Scientist: What is the target, and which antibody do we start from?

Colleague: The target is a bacterial Hit family protein, and the binder is an antibody Fv, a VH paired with a VL. Residues are numbered sequentially along each chain.

The target's sequence: MENCVFCKIINNEIPSEKLYEDEDFIVIKDINPVAPIHLLVIYKKHVPVIHELSEDDQRRFWKIFNIIKKLSEELNFKEYRIVQNNGKQAGQEIPHIHFHVIAGRKFGKIG

The starting design, VH then VL: VH: EVQLVQSGAEVKKPGASVKVSCKASGYTFTFYSISWVRQAPGQRLEWMGYIYLEDGITKYNEKFTGRVTITRDTSASTAYMELSSLRSEDTAVYYCARSKIIRGPGRISEFAYWGQGTLVTVSS VL: DIQMTQSPSSLSASVGDRVTITCRASQDIRNRLNWYQQKPGKAPKLLLYYASKLESGVPSRFSGSGSGTDYTLTISSLQPEDFATYFCQQDYSAPSTFGGGTKVEIK

Predicted complex (target, then binder):
Amino acid sequence: MENCVFCKIINNEIPSEKLYEDEDFIVIKDINPVAPIHLLVIYKKHVPVIHELSEDDQRRFWKIFNIIKKLSEELNFKEYRIVQNNGKQAGQEIPHIHFHVIAGRKFGKIG
Amino acid sequence: EVQLVQSGAEVKKPGASVKVSCKASGYTFTFYSISWVRQAPGQRLEWMGYIYLEDGITKYNEKFTGRVTITRDTSASTAYMELSSLRSEDTAVYYCARSKIIRGPGRISEFAYWGQGTLVTVSS
Amino acid sequence: DIQMTQSPSSLSASVGDRVTITCRASQDIRNRLNWYQQKPGKAPKLLLYYASKLESGVPSRFSGSGSGTDYTLTISSLQPEDFATYFCQQDYSAPSTFGGGTKVEIK
């Protein structure tokens, strides 16, 4: 989508610090980190929210934990929180499915 | 400290095969893919194919159809490229190369790290 | 296959000159364009990736620009160590393909 910042990053139209790429996902560093490690695991197809994923889309998500595991080993972090904000009220700022991976400090309770 | 060290130069006759090794160090071998790229004297670089090292999935340039086989030995952190039915035009320097970042299957990449090259000479 | 056409094939320049090398793809490659420097007897060295992002340790006199099918490598002030052959590479679609190279020679 022309107005989606993640689509532009995926198409190399704006710069990013990419850490991983395969046919379905990229991982970048968040430019406004909330923790010493703050990664974004971004689905390359523009789908805004979970309930709009087709069954075929959903099948591609099996690899996410393997991607995070490799990056946790490469960047040497062992404990982390994975957050997917689905919808505006849940804190989604960019309507394009992505997962936050945050690490490197103590985190409070959920909520 | 990422290093790719290739096997030594080879002289072969037409019709023979050659197998070039690429030993990796300084990183987690299975997190990346290895591509093979060759350069004939005075010619442009040619991408031959890659192997995704975690599961051994390969993709080949169809120009080399049926003649190129890329394999790996994960316990030795080594990738191999075998080229069969050699011809004089296969005389080239053969390189192994690794991407800058961790890659999954289905994508080709830039090449941030290169082996030193292996000269293969095919002459009658 | 995506064909990469690089120009010029060679050029002569003096230390301090601004050098421009172009690379044209036969179709849109979405900024999936990389630049390499190669000296005789050596493996290529990555200079730029994603069309314009500078590889670590590469001097800032190297820059890349372009989009779509047309891409440019610029050396803003040529230094003695920059005399080499330069190649572009697309990594948009398999098979990955390279330009024919541009030999930069001392005048």

Scientist: How does it sit?

Colleague: The VH covers one helix of the target and the strand Leu19 to Glu21. In CDR-H1, Phe31 packs against the target's Lys70 and Glu73, and Tyr32 hydrogen-bonds to Glu74. In CDR-H2, Tyr52 hydrogen-bonds to Lys70 and Glu54 forms a salt bridge with it. In CDR-H3, Ile101 and Ile102 cover the strand, Arg103 pairs with Glu21, and Arg107 lies by Asp22 and Glu23 but also near the like-charged Lys44. The VL reaches the loop around Asn12 through Asn31 and Tyr50, while its Arg32 pairs with Glu21.

Scientist: How far can I trust this?

Colleague: As far as a structure model's reasonable guess. The poses and the effects on binding are all computed, and none has been measured.

Scientist: Start with CDR-H1, then. Any binding benefit from VH F31E?

Colleague: None; it's a large predicted liability. Phe31 packs on the target's Lys70 and Glu73, whereas Glu31 has no reliably modelled position. Probably the new negative charge is unwelcome beside Glu73 and Glu74. The starting design remains the current lead.

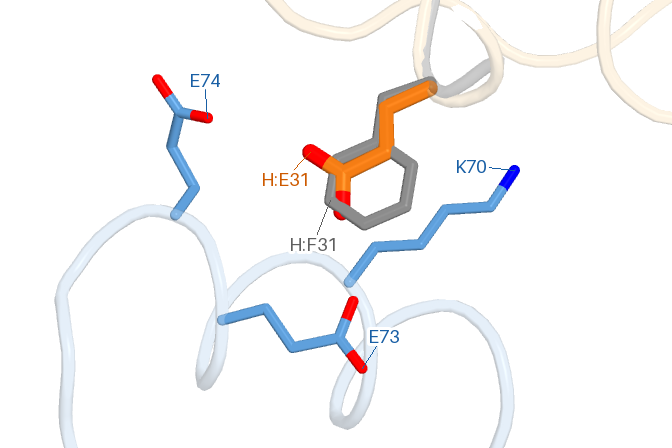
VH F31E, old side chain gray, new one orange, with the target's Lys70, Glu73 and Glu74 in blue. In every panel, a dashed line is a polar contact in that particular model; the description keeps to bonds found in a majority of the models.

Scientist: In CDR-H2, does Y52P make this a weaker binder of the target?

Colleague: Yes, a weaker binder by prediction. Tyr52 loses its hydrogen bond to the target's Lys70, and Pro52 makes no lasting contact. Nearby, Tyr32 now packs on Glu74, and Glu54 hydrogen-bonds to Asn66 and packs on Lys70. Those gains evidently don't compensate, perhaps because proline lacks tyrosine's polar, aromatic side chain. The lead is unchanged.

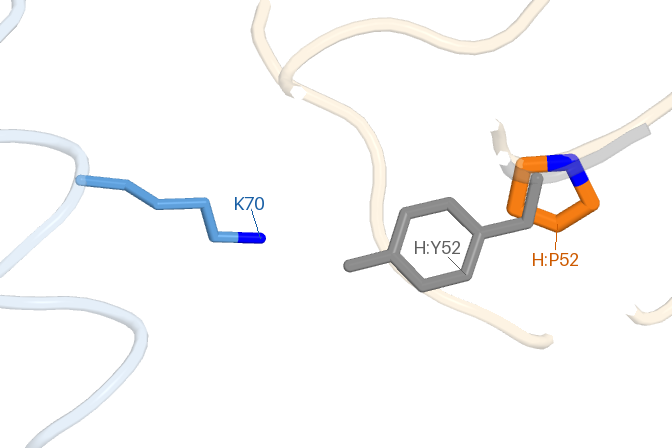
VH Y52P, with the target's Lys70 drawn.

Scientist: Over to CDR-L1. Is the VL R30K variant a poorer binder than the current lead?

Colleague: No, a roughly equivalent one, as modelled. Arg30 only grazes the target's Asn11 and Asn12, and so does Lys30. The positive charge is kept too, so little seems to change. The mutation isn't carried forward.

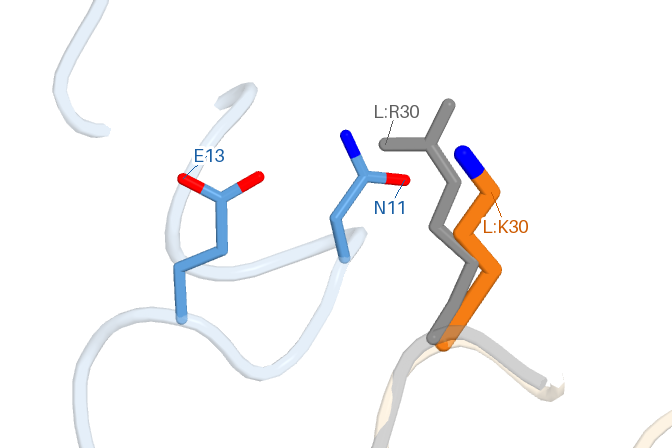
VL R30K, with the target's Asn11 and Glu13 drawn.

Scientist: Back in CDR-H2, does VH L53P bind the target more tightly or more loosely than the current lead?

Colleague: More tightly, according to the prediction. Neither Leu53 nor Pro53 holds a contact with the target, so any benefit must be indirect. Around it, Tyr32 packs on Glu74, Glu54 hydrogen-bonds to Asn66, and the backbone of VL Arg30 hydrogen-bonds to Asn12. Proline may stiffen the loop in a helpful shape, but the contacts can't prove that. The first two gains also appear with Y52P, which is predicted weaker, so they aren't sufficient alone. This design becomes the current lead, with Pro53 carried forward.

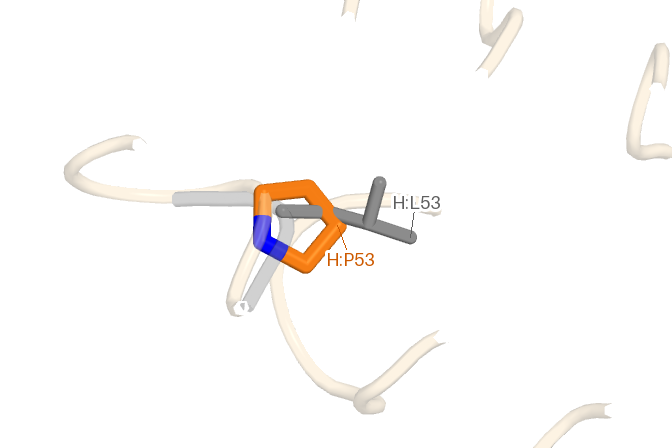
VH L53P, with no target residue close enough to be drawn.

Scientist: Next to that proline, does VH E54Q bind the target less well?

Colleague: Yes, less well, the model predicts. In the current lead, Glu54 has a salt bridge with the target's Lys70 and a hydrogen bond to Asn66. Gln54 keeps only a hydrogen bond to Lys70. The likely cost is the lost negative charge opposite a lysine. Glu54 stays.

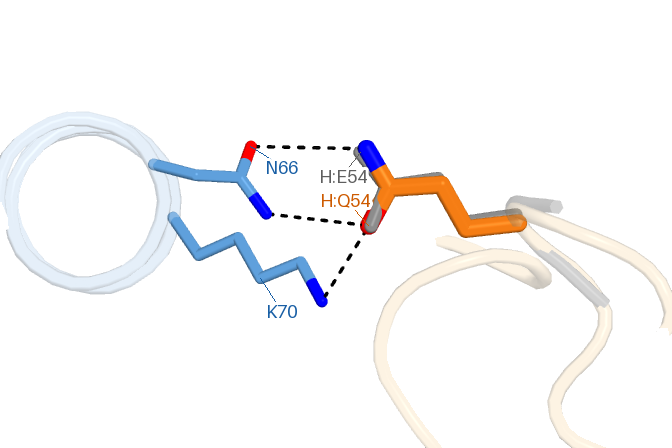
VH E54Q, with the target's Asn66 and Lys70 drawn.

Scientist: Here is a triple: VH I102R in CDR-H3, VL R32G in CDR-L1 and VL Y49T in the framework. Upgrade or downgrade?

Colleague: A downgrade, and a large one by prediction. Arg102 actually gains contacts, including a salt bridge with the target's Glu74 and a hydrogen bond to the backbone of Leu19. But Gly32 gives up Arg32's salt bridge with Glu21, and Thr49 gives up Tyr49's hydrogen bond to Glu17. Phe31 also shifts off Glu73, and Ile101 loses Leu19 and Tyr20. The lost charge pair is a plausible cost, though the three mutations can't be separated. The lead stands.

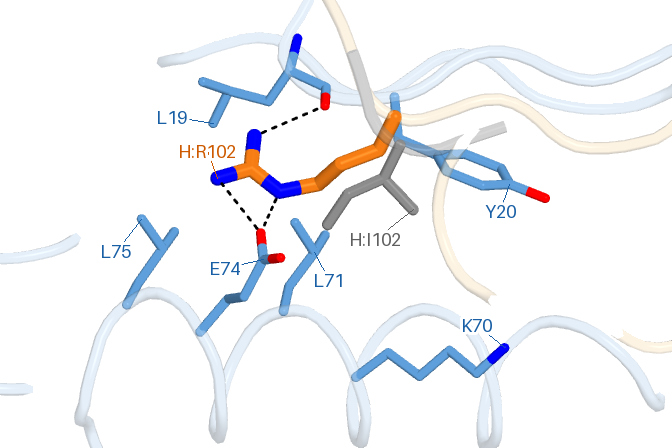
VH I102R, with the target's Leu19, Tyr20, Lys70, Leu71, Glu74 and Leu75 drawn.

Scientist: In CDR-L2, any binding benefit from VL Y50F?

Colleague: No predicted benefit, and no harm. Tyr50 packs on the target's Asn12 and Lys18; Phe50 touches the same two more lightly. Losing the hydroxyl seems to matter little, as it makes no hydrogen bond to the target here. Tyr50 remains in the lead.

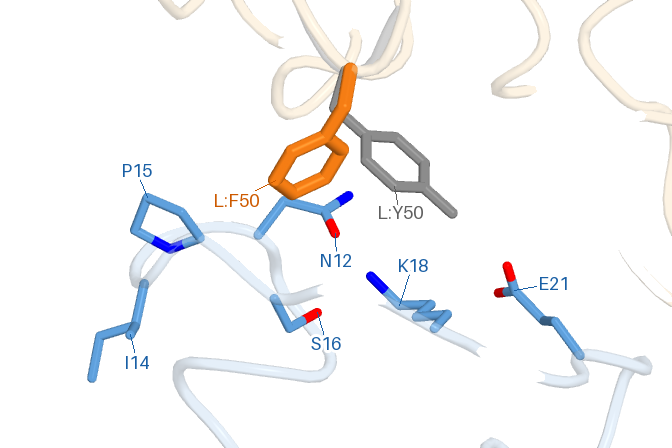
VL Y50F, with the target's Asn12, Ile14, Pro15, Ser16, Lys18 and Glu21 drawn.

Scientist: Returning to VH Phe31, does F31M make a weaker binder?

Colleague: Yes, a much weaker one, as predicted. Yet Met31 packs on the same target residues, Lys70 and Glu73. What disappears lies elsewhere: Glu54's hydrogen bond to Asn66, the VL Arg30 backbone bond to Asn12, and VL Tyr49's bond to Glu17. Perhaps the aromatic ring itself matters, since methionine is also greasy, but the contacts don't settle it. Phe31 is kept.

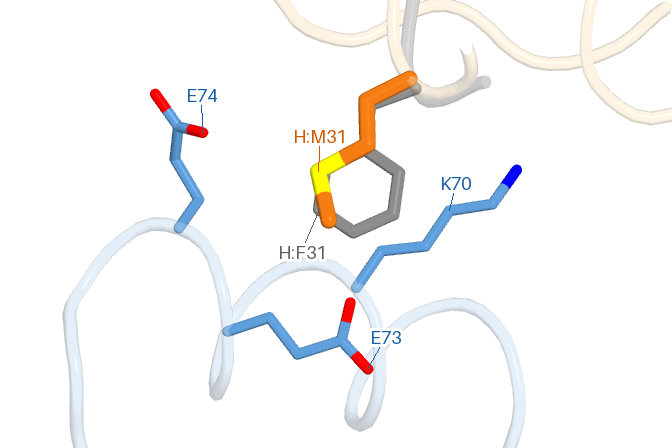
VH F31M, with the target's Lys70, Glu73 and Glu74 drawn.

Scientist: Another triple: VH P105I and G106K in CDR-H3, with VL R30I in CDR-L1. Is it a poorer binder than the current lead?

Colleague: Yes, far poorer in the prediction. In the lead, Pro105 and the target's Glu23 share a backbone-to-backbone hydrogen bond, Gly106 lies lightly against Glu23, and the backbone of VL Arg30 bonds to Asn12. None of the three replacements is placed with confidence. Swapping proline and glycine may disturb the loop's shape, but no single mutation can be blamed. None is adopted.

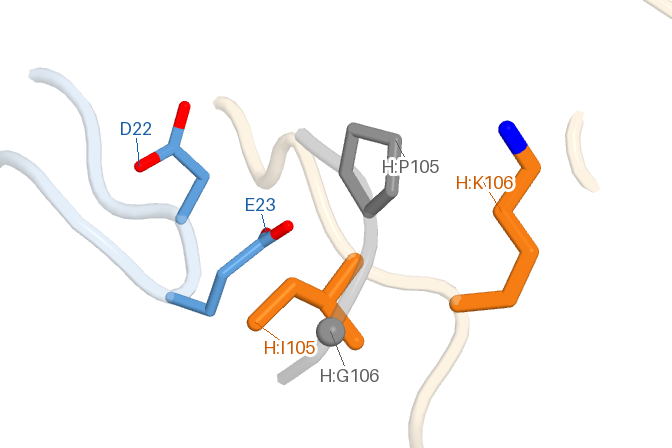
VH P105I and G106K, with the target's Asp22 and Glu23 drawn.

Scientist: And VH R107M in CDR-H3 together with VL R30K and Y50V: tighter or looser?

Colleague: Tighter, by prediction. Arg107 packs on the target's Glu21 but sits near Lys44, a like charge. Met107 packs on Glu21 and Asp22 without that clash. Lys30 keeps the backbone bond to Asn12, and Val50 only skims Asn12 and Ser16. The design improves despite losing three hydrogen bonds: Glu54 to Asn66, Pro105 to Glu23 and VL Tyr49 to Glu17. Relief from repulsion is a fair guess, but the credit belongs to the trio. All three mutations enter the current lead.

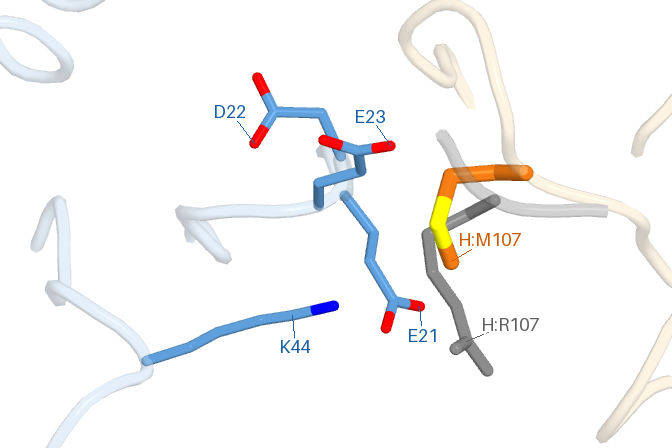
VH R107M, with the target's Glu21, Asp22, Glu23 and Lys44 drawn.

Scientist: On that new lead, does VH I102Y bind less well?

Colleague: Yes, far less well, the model suggests. Ile102 packs on the target's Tyr20, Lys70 and Glu74. Tyr102 keeps the first two, adds a hydrogen bond to Lys70, and loses Glu74. The backbone pairing with Glu21 survives, and VL Tyr49 and Lys53 even gain contacts with Glu17. A bulkier side chain may simply fit poorly here. Ile102 stays.

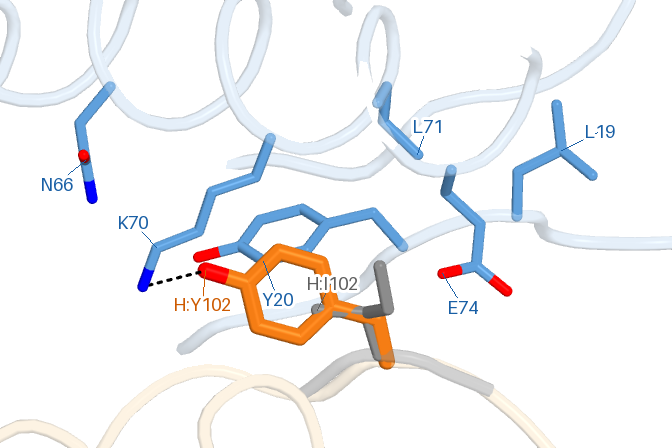
VH I102Y, with the target's Leu19, Tyr20, Asn66, Lys70, Leu71 and Glu74 drawn.

Scientist: Phe31 again, now as VH F31Q. Upgrade or downgrade?

Colleague: A predicted downgrade, though not among the large ones. Gln31 still packs on the target's Lys70 and swaps its packing on Glu73 for a hydrogen bond. Meanwhile Ile102 loses its contact with Lys70. As with methionine, the missing aromatic ring is a plausible reason. The lead holds.

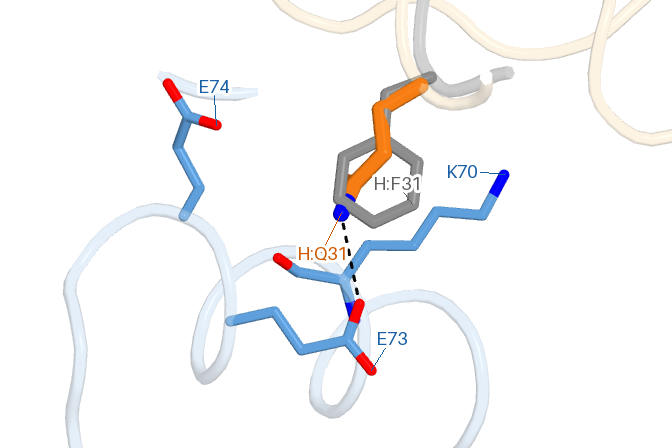
VH F31Q, with the target's Lys70, Glu73 and Glu74 drawn.

Scientist: Any binding benefit from VH Y32G, right beside it?

Colleague: None; it's a large liability in the prediction. Tyr32 hydrogen-bonds to the target's Glu74, and Gly32 has no side chain with which to replace that. Losing both the ring and its hydroxyl probably explains the drop. Tyr32 is retained.

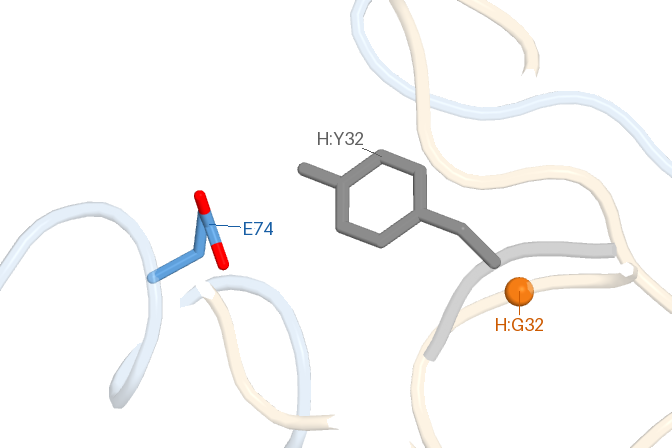
VH Y32G, with the target's Glu74 drawn.

Scientist: What about three VH mutations at once, F31I, I102F and M107I? Does that make a weaker binder?

Colleague: Yes, much weaker, as computed. Ile31 packs on the target's Lys70 and Glu74 instead of Lys70 and Glu73. Phe102 trades Glu74 for Leu71, and Ile107 moves from Glu21 and Asp22 to Asp22 and Glu23. Contact is plentiful, so the contacts alone don't explain the fall. Losing the ring at 31 and adding bulk at 102 may both contribute. The lead is unaltered.

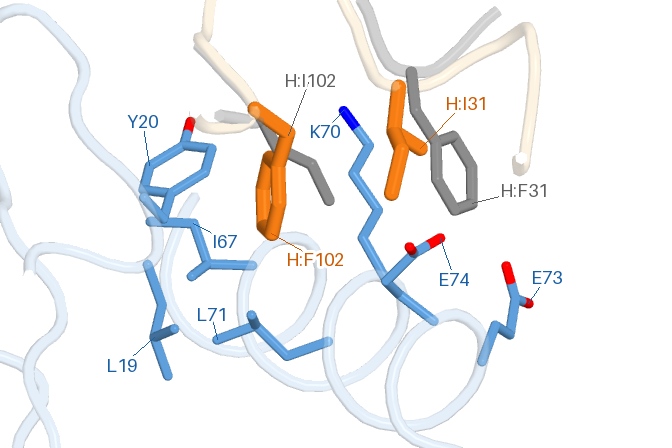
VH I102F and F31I, with the target's Leu19, Tyr20, Ile67, Lys70, Leu71, Glu73 and Glu74 drawn.

Scientist: In CDR-L2, is VL K53L a poorer binder than the current lead?

Colleague: No, a better one, by prediction. Lys53 packs on the target's Pro15; Leu53 packs on Pro15 and Ser16. An uncharged, greasy side chain probably suits a proline better. Leu53 is carried forward in the new lead.

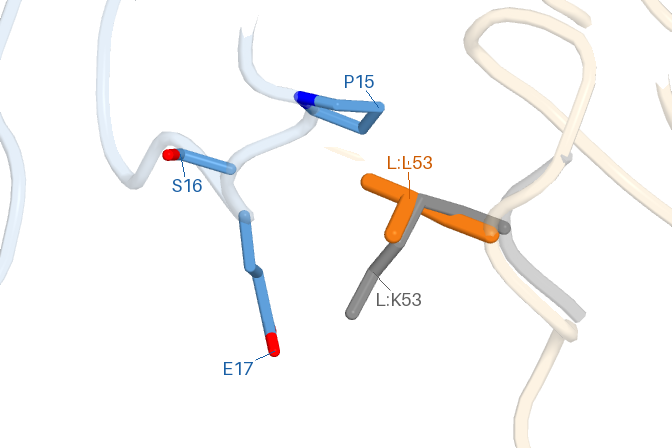
VL K53L, with the target's Pro15, Ser16 and Glu17 drawn.

Scientist: In CDR-H1, does VH T28N bind more tightly or more loosely?

Colleague: Neither; it is predicted to bind about as well. Thr28 just brushes the target's Glu74, while Asn28 hydrogen-bonds to Glu73. One polar residue replaces another at the edge, and the extra bond buys nothing visible. Thr28 stays.

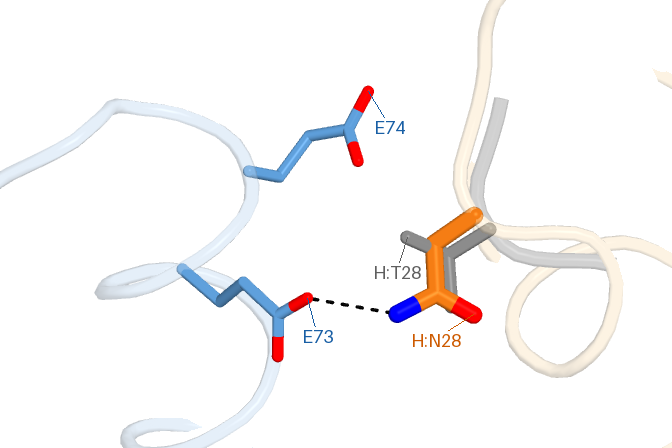
VH T28N, with the target's Glu73 and Glu74 drawn.

Scientist: Now VH I101T in CDR-H3, with VL V50Y and L53K in CDR-L2. Does it bind less well?

Colleague: Yes, less well, on the model's estimate. Ile101 packs on the target's Lys18, Leu19 and Tyr20; Thr101 keeps Leu19 and hydrogen-bonds to the backbone of Lys18. Tyr50 packs on Lys18 instead of Asn12 and Pro15, and Lys53 merely grazes Glu17. VH Arg103 also loses its salt bridge with Glu21, although VL Tyr49 gains a bond to Glu17. Less greasy contact may be the cost, but the shares can't be divided. The lead survives.

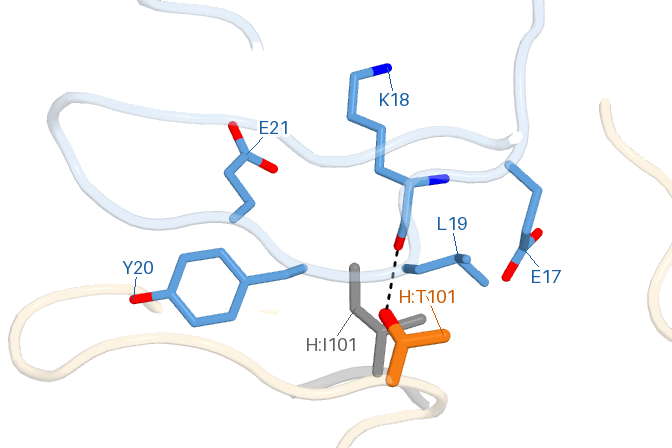
VH I101T, with the target's Glu17, Lys18, Leu19, Tyr20 and Glu21 drawn.

Scientist: So which design finishes best?

Colleague: The one carrying VH L53P and R107M with VL R30K, Y50V and K53L. Its predicted advantage over the starting design is large.

The best design, VH then VL: VH: EVQLVQSGAEVKKPGASVKVSCKASGYTFTFYSISWVRQAPGQRLEWMGYIYPEDGITKYNEKFTGRVTITRDTSASTAYMELSSLRSEDTAVYYCARSKIIRGPGMISEFAYWGQGTLVTVSS VL: DIQMTQSPSSLSASVGDRVTITCRASQDIKNRLNWYQQKPGKAPKLLLYVASLLESGVPSRFSGSGSGTDYTLTISSLQPEDFATYFCQQDYSAPSTFGGGTKVEIK

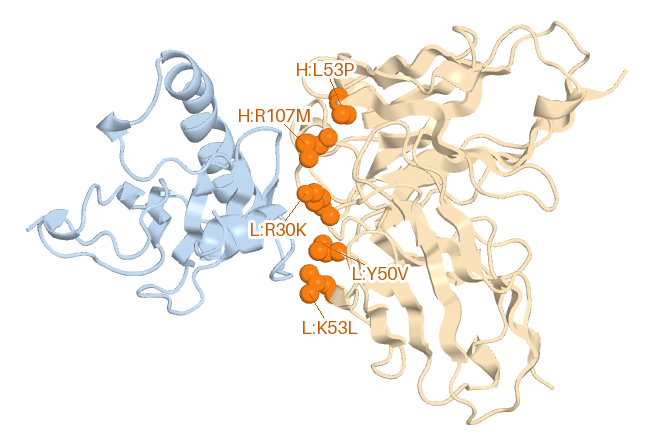
The whole final complex, target pale blue and binder pale orange, with the side chains that differ from the start as orange spheres.

Scientist: What does this target want from a binder?

Colleague: For the helix, the predictions favor an aromatic pair in CDR-H1. Phe31 beats Glu, Gln and Met on its own, and Ile within a triple; Tyr32 should not be cut to glycine. In CDR-H2, keep Tyr52 and a negative charge at 54 to face the target's Lys70. Proline helps at 53 but hurts at 52, so its position matters.

Scientist: And the strand?

Colleague: Keep isoleucine at VH 102. Tyr is much worse there alone, and Arg and Phe each fail in combinations. Ile101 looks useful too, though its only replacement came with other changes. Arg103 and VL Arg32 both pair with the target's Glu21; Arg103 is never varied, and Arg32 only within a losing triple. At VH 107, an uncharged Met near Lys44 looks better than Arg, with the credit still shared.

Scientist: And the light chain?

Colleague: Favor a greasy Leu at VL 53 against the target's Pro15. Position 30 accepts Arg or Lys, and position 50 tolerates Phe in place of Tyr, while Val there is supported only as part of the winning trio. Above all, avoid negative charge near Glu73 and Glu74, avoid bulk at VH 102, and don't judge a mutation by counting its new hydrogen bonds.